Q: The target is a bacterial HU family DNA-binding protein: MNKRELVEAVCEQLQTTKTAAEETVNVVLKAVQEGVKADGQVSVAGFGTWNLRQRAARTGRNPQTGEPMQIKASTSVGFKPAKAWKDSLN

The starting design is an 89-residue minibinder: MSVEDLSRGERERFYRLARRIVRREMERVLRAGELEGFIIAKGALERILQEIDMIGDPLAEPLYQSVTTYATYLEMRIPEMIRERLARQ

Predicted starting complex, target first:
């Protein structure tokens, strides 16, 4: 399922226009992105939690030579489904 | 049972075991020094990083650090090995 198909599913459930459904989906997704950026986390009971993962650059060791090796900073977002949701899939 | 259902102590032991396995396999791969083995290993390490990010367990941090060390080295080394192979053709 892609975004267009998700919007179509929302449109059918809400009995609205595709334009209104798309706007609704976009606003929700944008709110999640902004919340993760601002607060480091968005948690929706029964659905799941998005967590911002930020790791500083560090000096590691080259596993072949033992010499110092730079490991770049990274940023990612993890999603952990709620237990209730995962249980419903079994 | 998923890792998330385990106690804190069980999760710590799981991550220590996983880290040990990764180290053992990477030592073998690095000793062999083969381009194909490096490419396969890099892909596997990247999948492990994705799984750690999905789970989001702080107890996995030592495993994460070990995996990123190996992945960083392979990312640097693989292009060099490819260039060396092409130069021999």
């Amino acid at each position: 399922m892609n975004k267009r198909e998700l919007v179509e599913a929302v449109c059918e459930q809400l009995q609205t226009t595709k334009t209104a459904a798309e706007e609704t989906v976009n606003v929700v997704l944008k709110a999640v992105q902004e919340g993760v950026k601002a607060d480091g986390q968005v948690s929706v009971a029964g659905f799941g939690t998005w967590n911002l993962r930020q790791r500083a650059a560090r000096t590691g060791r080259n596993p072949q030579t033992g010499e110092p090796m730079q490991i770049k900073a990274s940023t990612s977002v993890g999603f952990k489904p709620a237990k209730a949701w995962k249980d419903s899939l079994n | 049972m998923s890792v998330e259902d385990l106690s804190r102590g069980e999760r710590e032991r799981f991550y220590r075991l996983a880290r040990r396995i990764v180290r053992r396999e990477m030592e073998r791969v690095l000793r062999a020094g083969e381009l194909e083995g490096f490419i396969i290993a890099k892909g596997a390490l990247e999948r492990i990083l994705q799984e750690i990010d999905m789970i989001g367990d702080p107890l996995a941090e030592p495993l994460y650090q070990s995996v990123t060390t190996y992945a960083t080295y392979l990312e640097m080394r693989i292009p060099e090995m490819i260039r060396e192979r092409l130069a021999r053709q």

How does it sit?

A: All structures and effects here come from computation, with no experimental measurement. Residues are the binder's unless marked as target. D53, E61 and Y64 meet target R55, while Q65, T68 and T69 hydrogen-bond to target R58. L30, Y70 and Y73 gather around target P63, T72 rests on target M69 and I71, and E4 pairs with target K86.

Q: What do the binder mutations E4->D, I55->M, T72->I and Y73->R do?

A: E4 meets target K80 and K86, I55 grazes target R53 and K80, T72 covers target M69 and I71, and Y73 lies across target N62, P63, Q64 and M69. The variant ranks far worse, with no reliable pose. Losing the broadly packed tyrosine is one possible cause.

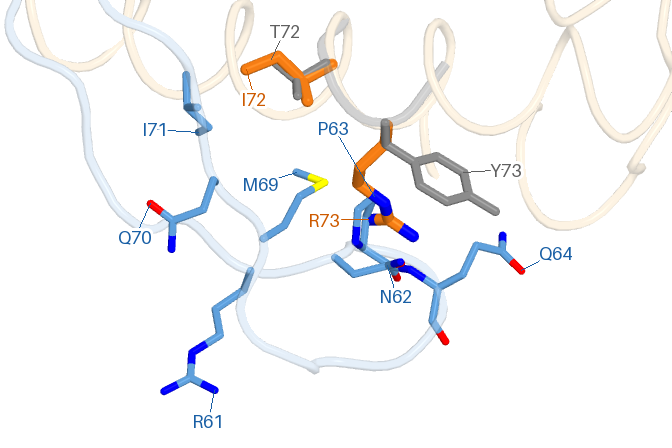
Y73->R and T72->I, overlaid on the earlier pose near target P63, M69 and I71, with old side chains gray, new ones orange and target residues blue. These views use one predicted model apiece and draw its polar contacts as dashes; the text counts only contacts that most of the models share.

Q: And Y70->V with T72->Y?

A: In helix 3, Y70 touches target P63, and T72 target M69 and I71. Computed binding goes down. Y72 keeps that packing and hydrogen-bonds to the backbone of target Q70, but V70 loses contact, perhaps being too short to reach the proline.

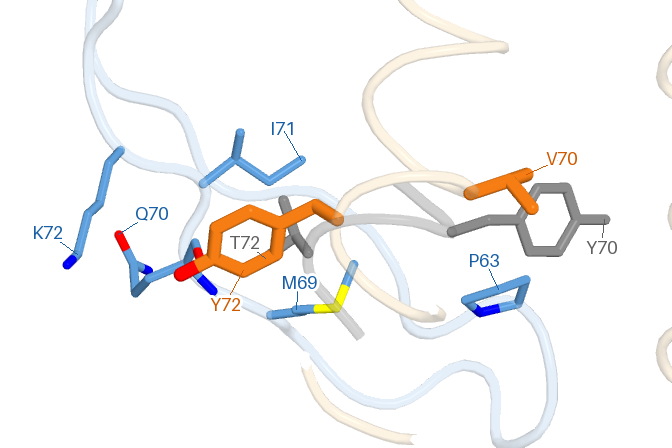
T72->Y and Y70->V near target P63, M69 and I71.

Q: What about E25->R and E27->R?

A: Neither helix 1 glutamate steadily contacts the target. The variant ranks about the same. The arginines make no lasting contact either, which probably explains it.

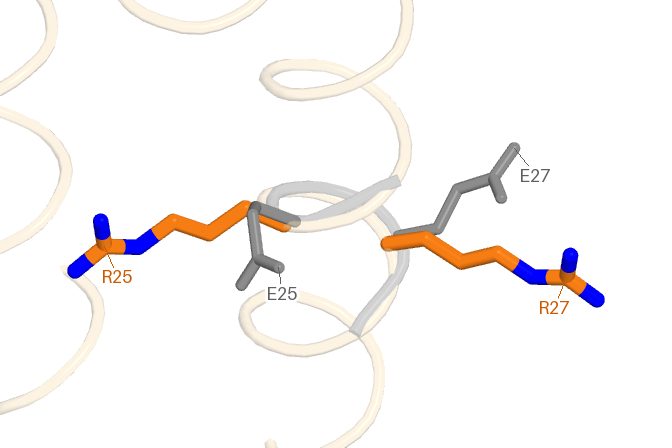
E25->R and E27->R, with no target residue close enough to draw.

Q: How do M54->V and Y73->K fare?

A: M54 brushes target F79 and K80, while Y73 covers the target's P63 loop and M69. This is a far poorer predicted binder, with no dependable placement. Again, a flexible, charged side chain may be unable to replace the flat ring.

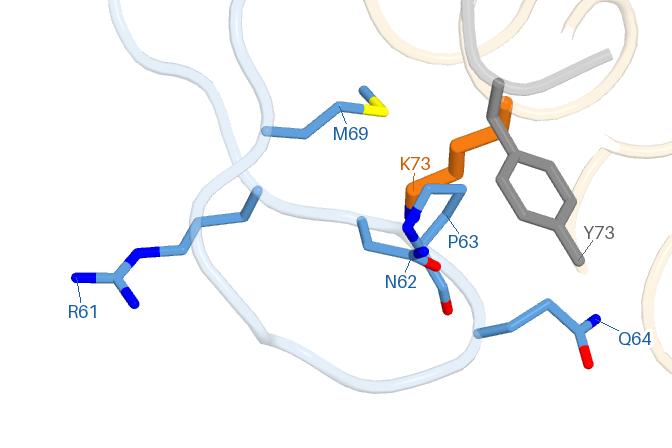
Y73->K, overlaid on the earlier pose near target N62, P63 and Q64.

Q: What of E4->A, Q65->D, E75->Q and M76->Q?

A: E4 meets target K80 and K86, Q65 bonds to target R58, E75 has no steady partner, and M76 grazes target N62. Computed binding holds level. A4 gives up the salt bridge, and target R58 loses side-chain hydrogen bonds from positions 65 and 68, so these seem dispensable. D65 keeps the backbone bond and packing.

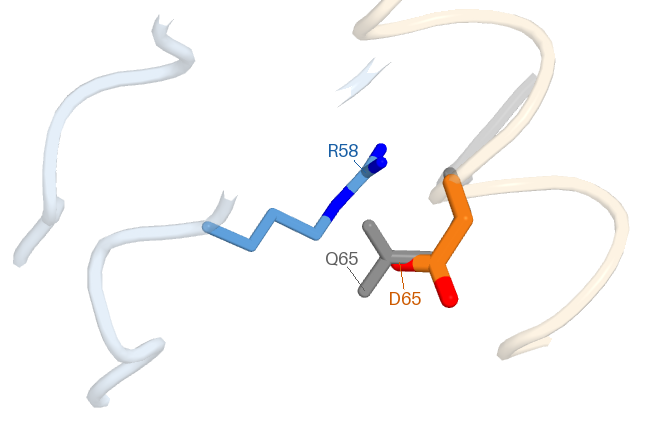
Q65->D beside target R58.

Q: And M54->F with Q65->E?

A: M54 skims target F79 and K80, and Q65 holds target R58. The ranking is essentially unchanged. F54 also touches only lightly, and E65 retains the backbone bond and packing, which may be enough.

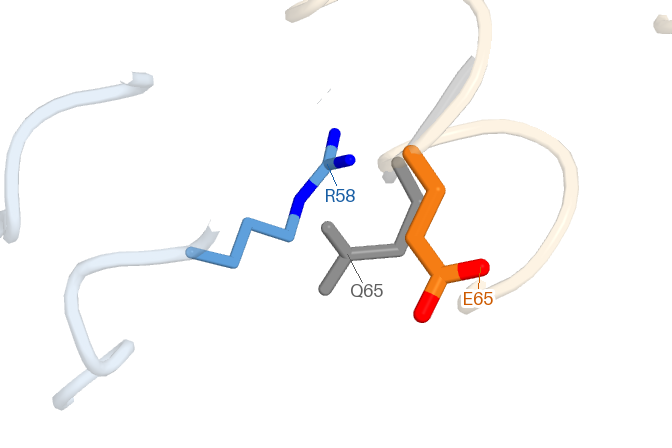
Q65->E beside target R58.

Q: What happens with M54->H and T68->E?

A: M54, in helix 2, only brushes the target, and T68 hydrogen-bonds to target R58. This is a better predicted binder and becomes the current lead. H54 sits against target G78 and hydrogen-bonds to the backbone of target F79. E68 forms a salt bridge with target R58 and touches target I71. Either could help, histidine by satisfying a strand's backbone or glutamate by matching arginine's charge.

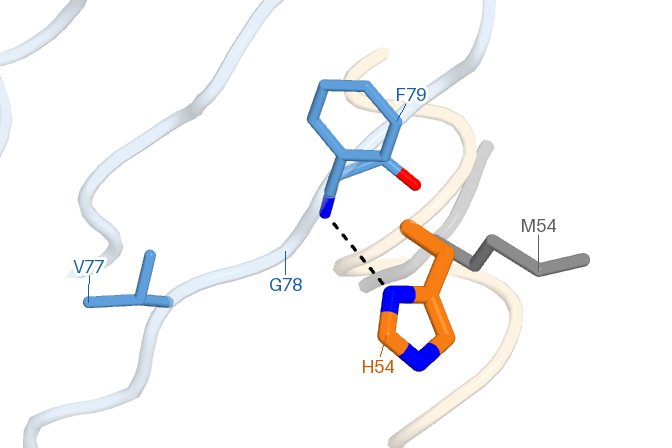
M54->H beside target V77, G78 and F79.

Q: From there, what about D5->S, L30->V, D53->K and Y64->F?

A: D5 has no steady partner, L30 touches target P63 and Q64, D53 engages target R53, R55 and S76, and Y64 hydrogen-bonds to target R55. Together they are expected to hurt. Both of those polar links to target R55 vanish, V30 misses target P63, and H54 loses its hydrogen bond. Lysine probably suits this arginine-rich patch poorly.

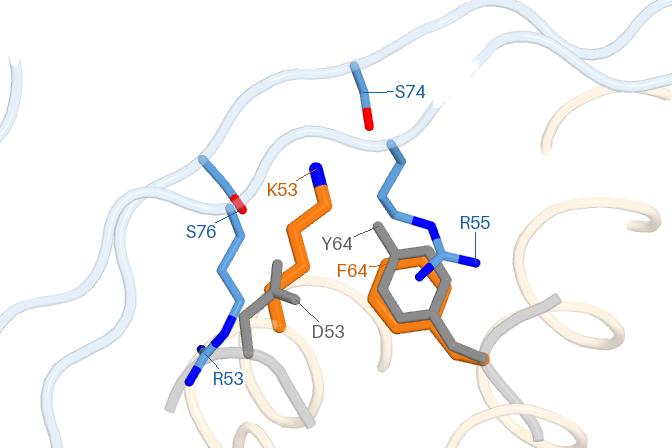
D53->K and Y64->F near target R53, R55 and S76.

Q: And I55->R with E68->D?

A: I55 grazes target K80, while E68 contacts target R58 and I71. Computed binding drops sharply, leaving no trustworthy pose. Arginine may be repelled by the basic surface, and aspartate may lack reach.

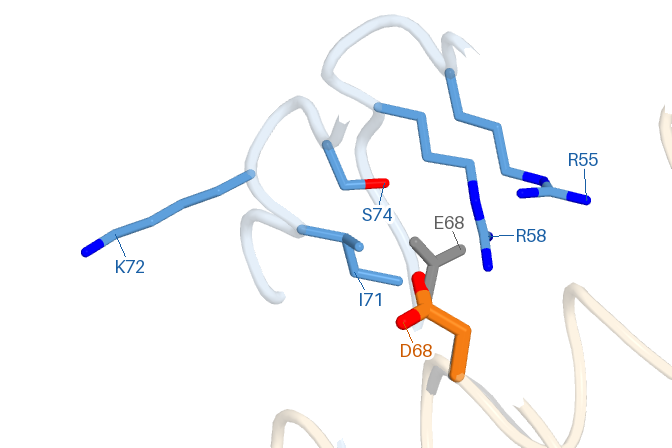
E68->D, overlaid on the earlier pose near target R55, R58 and I71.

Q: What do Q65->F and I82->L do?

A: Both lie in helix 3, Q65 against target R58 and I82 without steady contact. The variant ranks better, so both mutations join the current lead. F65 keeps the backbone bond and packing, and L82 stays out of contact. An aromatic face may suit arginine's flat charged group, but the contacts alone do not explain the gain.

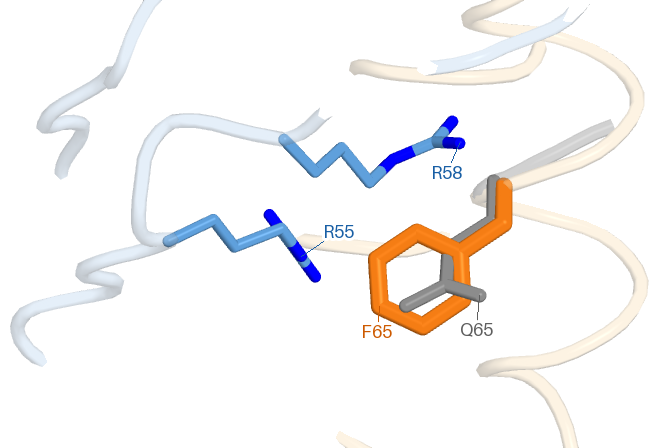
Q65->F near target R55 and R58.

Q: How about Y64->E and T72->S?

A: Y64 lies against target R55 and hydrogen-bonds to it, and T72 covers target M69 and I71. The result is a far poorer predicted binder. E64 makes salt bridges with target R53 and R55, but E61 switches to target R58, which loses its hydrogen bonds from F65 and T69. S72 hardly reaches its partners. New charge pairs apparently cannot offset these losses.

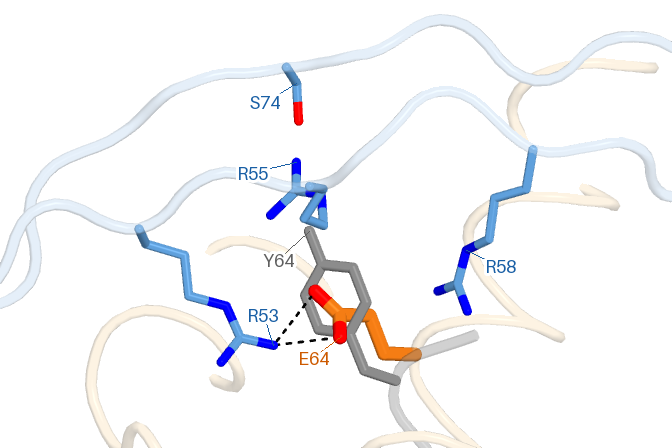
Y64->E near target R53, R55 and R58.

Q: And E25->R, E27->R, F65->Q and E68->D?

A: E25 and E27 lack steady partners, F65 and E68 hold target R58, and E68 also touches target I71. Computed binding goes down. Q65 keeps the ring's contacts, but D68 loses the salt bridge, probably through its shorter reach. The arginine pair was neutral alone, pointing to position 65, 68 or both.

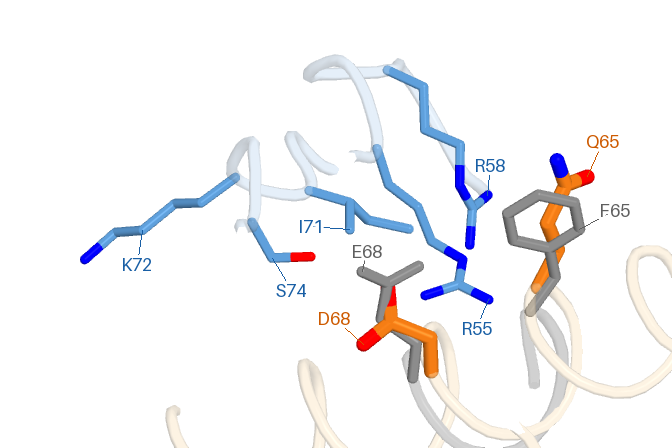
E68->D and F65->Q near target R58 and I71.

Q: What about L30->Y with Y64->F?

A: L30, in helix 1, rests on target P63 and Q64, and Y64 bonds to target R55. This variant ranks worse. Both new rings keep the packing, but F64 has no hydroxyl to hydrogen-bond with, and D53 loses its backbone bond to target R53. Those losses may be responsible.

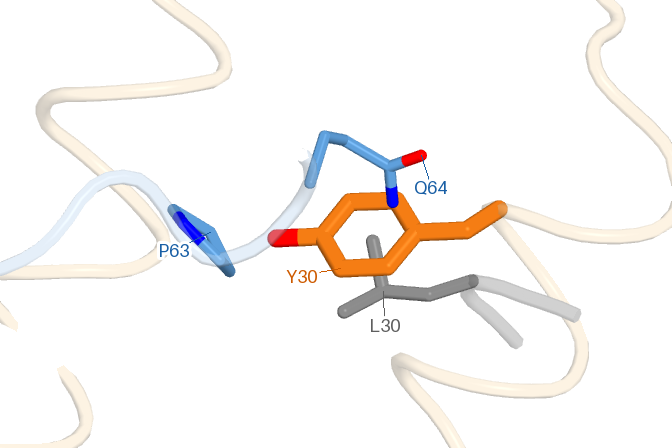
L30->Y beside target P63 and Q64.

Q: How do D53->E, H54->M, I55->L and M76->L fare?

A: D53 engages target R53, R55 and S76, and H54 the backbone of target F79, while I55 and M76 make only glancing contacts. The set is expected to hurt. E53 adds a salt bridge to target R53 and L76 settles on target M69, but M54 loses the backbone bond, which may outweigh both.

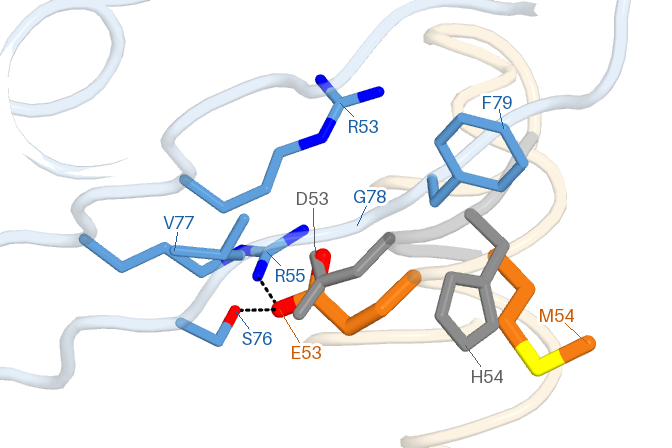
D53->E and H54->M near target R53, R55 and F79.

Q: And D53->Y with G56->D?

A: D53 pairs with target R55 and contacts target R53 and S76, while loop residue G56 skims target R53. Computed binding falls steeply. Y53 still contacts target R53 and S76 but cannot form the salt bridge, and D56 gains nothing. Losing that charge pair, or glycine's flexibility, could be the cause.

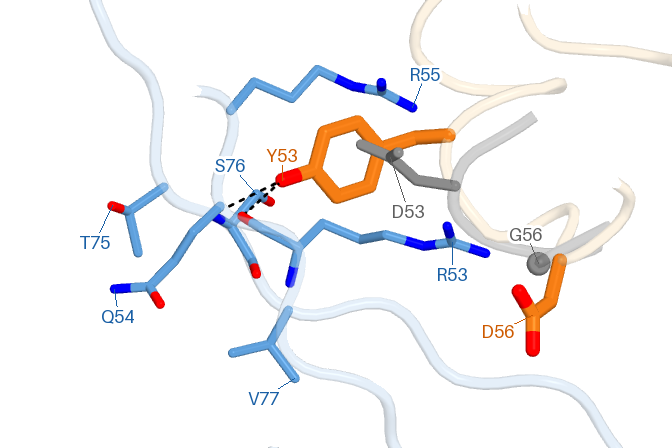
D53->Y and G56->D near target R53, R55 and S76.

Q: What of H54->M and T72->E?

A: H54 bonds to the backbone of target F79, and T72 sits on target M69 and I71. This is a poorer predicted binder. M54 leans on target F79 and K80 without the bond, and E72 only grazes target M69. A charge likely fits that nonpolar patch badly.

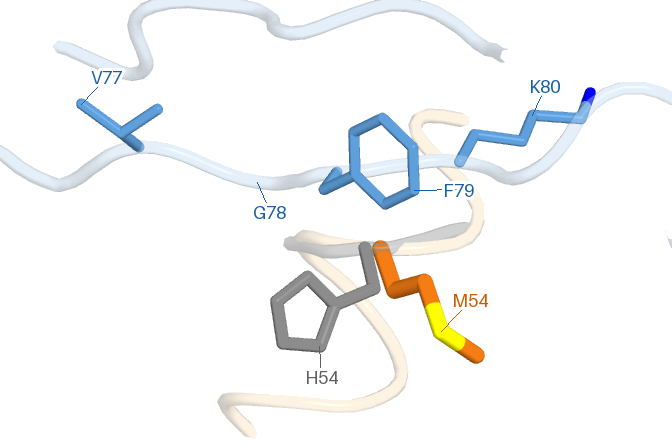
H54->M near target G78, F79 and K80.

Q: And L17->A, E25->R, G37->L and T72->I?

A: L17 and E25 in helix 1 and G37 in helix 2 have no steady target contact, while T72 touches target M69 and I71. Computed binding goes up, making this the current lead. Of the new residues only I72 contacts the target, at I71, which E68 no longer touches. Isoleucine plausibly suits this nonpolar partner, though the other mutations may contribute through the binder's fold.

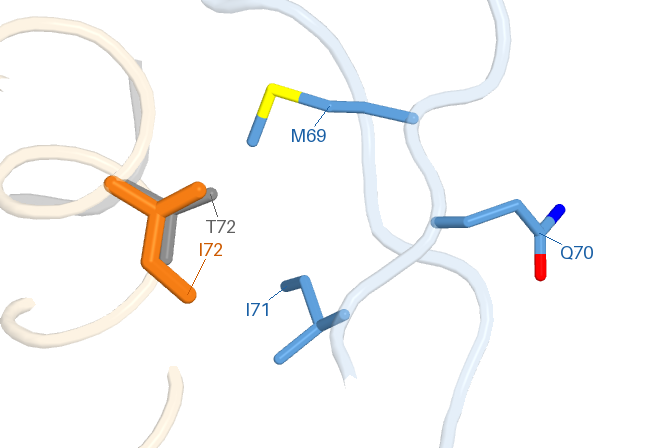
T72->I beside target M69, Q70 and I71.

Q: Which design is best overall?

A: That last variant, a far better predicted binder than the start. It carries L17->A, E25->R, G37->L, M54->H, Q65->F, T68->E, T72->I and I82->L: MSVEDLSRGERERFYRAARRIVRRRMERVLRAGELELFIIAKGALERILQEIDHIGDPLAEPLYFSVETYAIYLEMRIPEMLRERLARQ

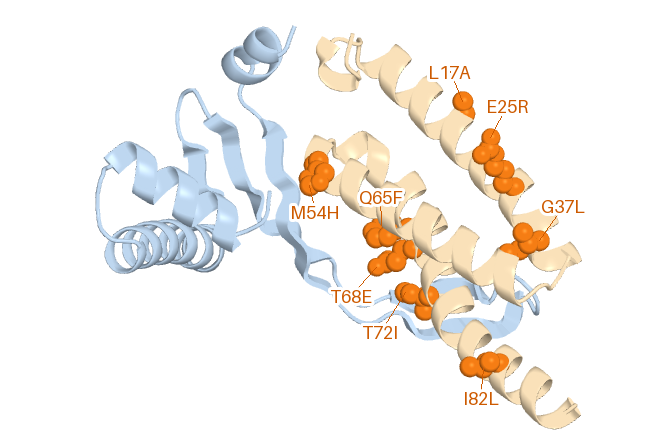
The final complex, with the target pale blue, the binder pale orange and side chains that differ from the start as orange spheres.

Q: What does this target want from a binder?

A: The predictions favor acids and aromatic rings around its arginines: D53, E61 and Y64 at target R55, and F65 and E68, joined by T69, at target R58. They also favor a hydrogen-bonding residue like H54 beside the backbone of target F79, nonpolar I72 against target I71, and L30, Y70 and Y73 around the target's P63 loop.

The mutations came in groups, so individual preferences remain inferences. Still, the predictions argue against positive charge at binder positions 53, 55 and 73, shortening E68 to aspartate, putting serine or glutamate at 72, and giving up D53 or the interface tyrosines.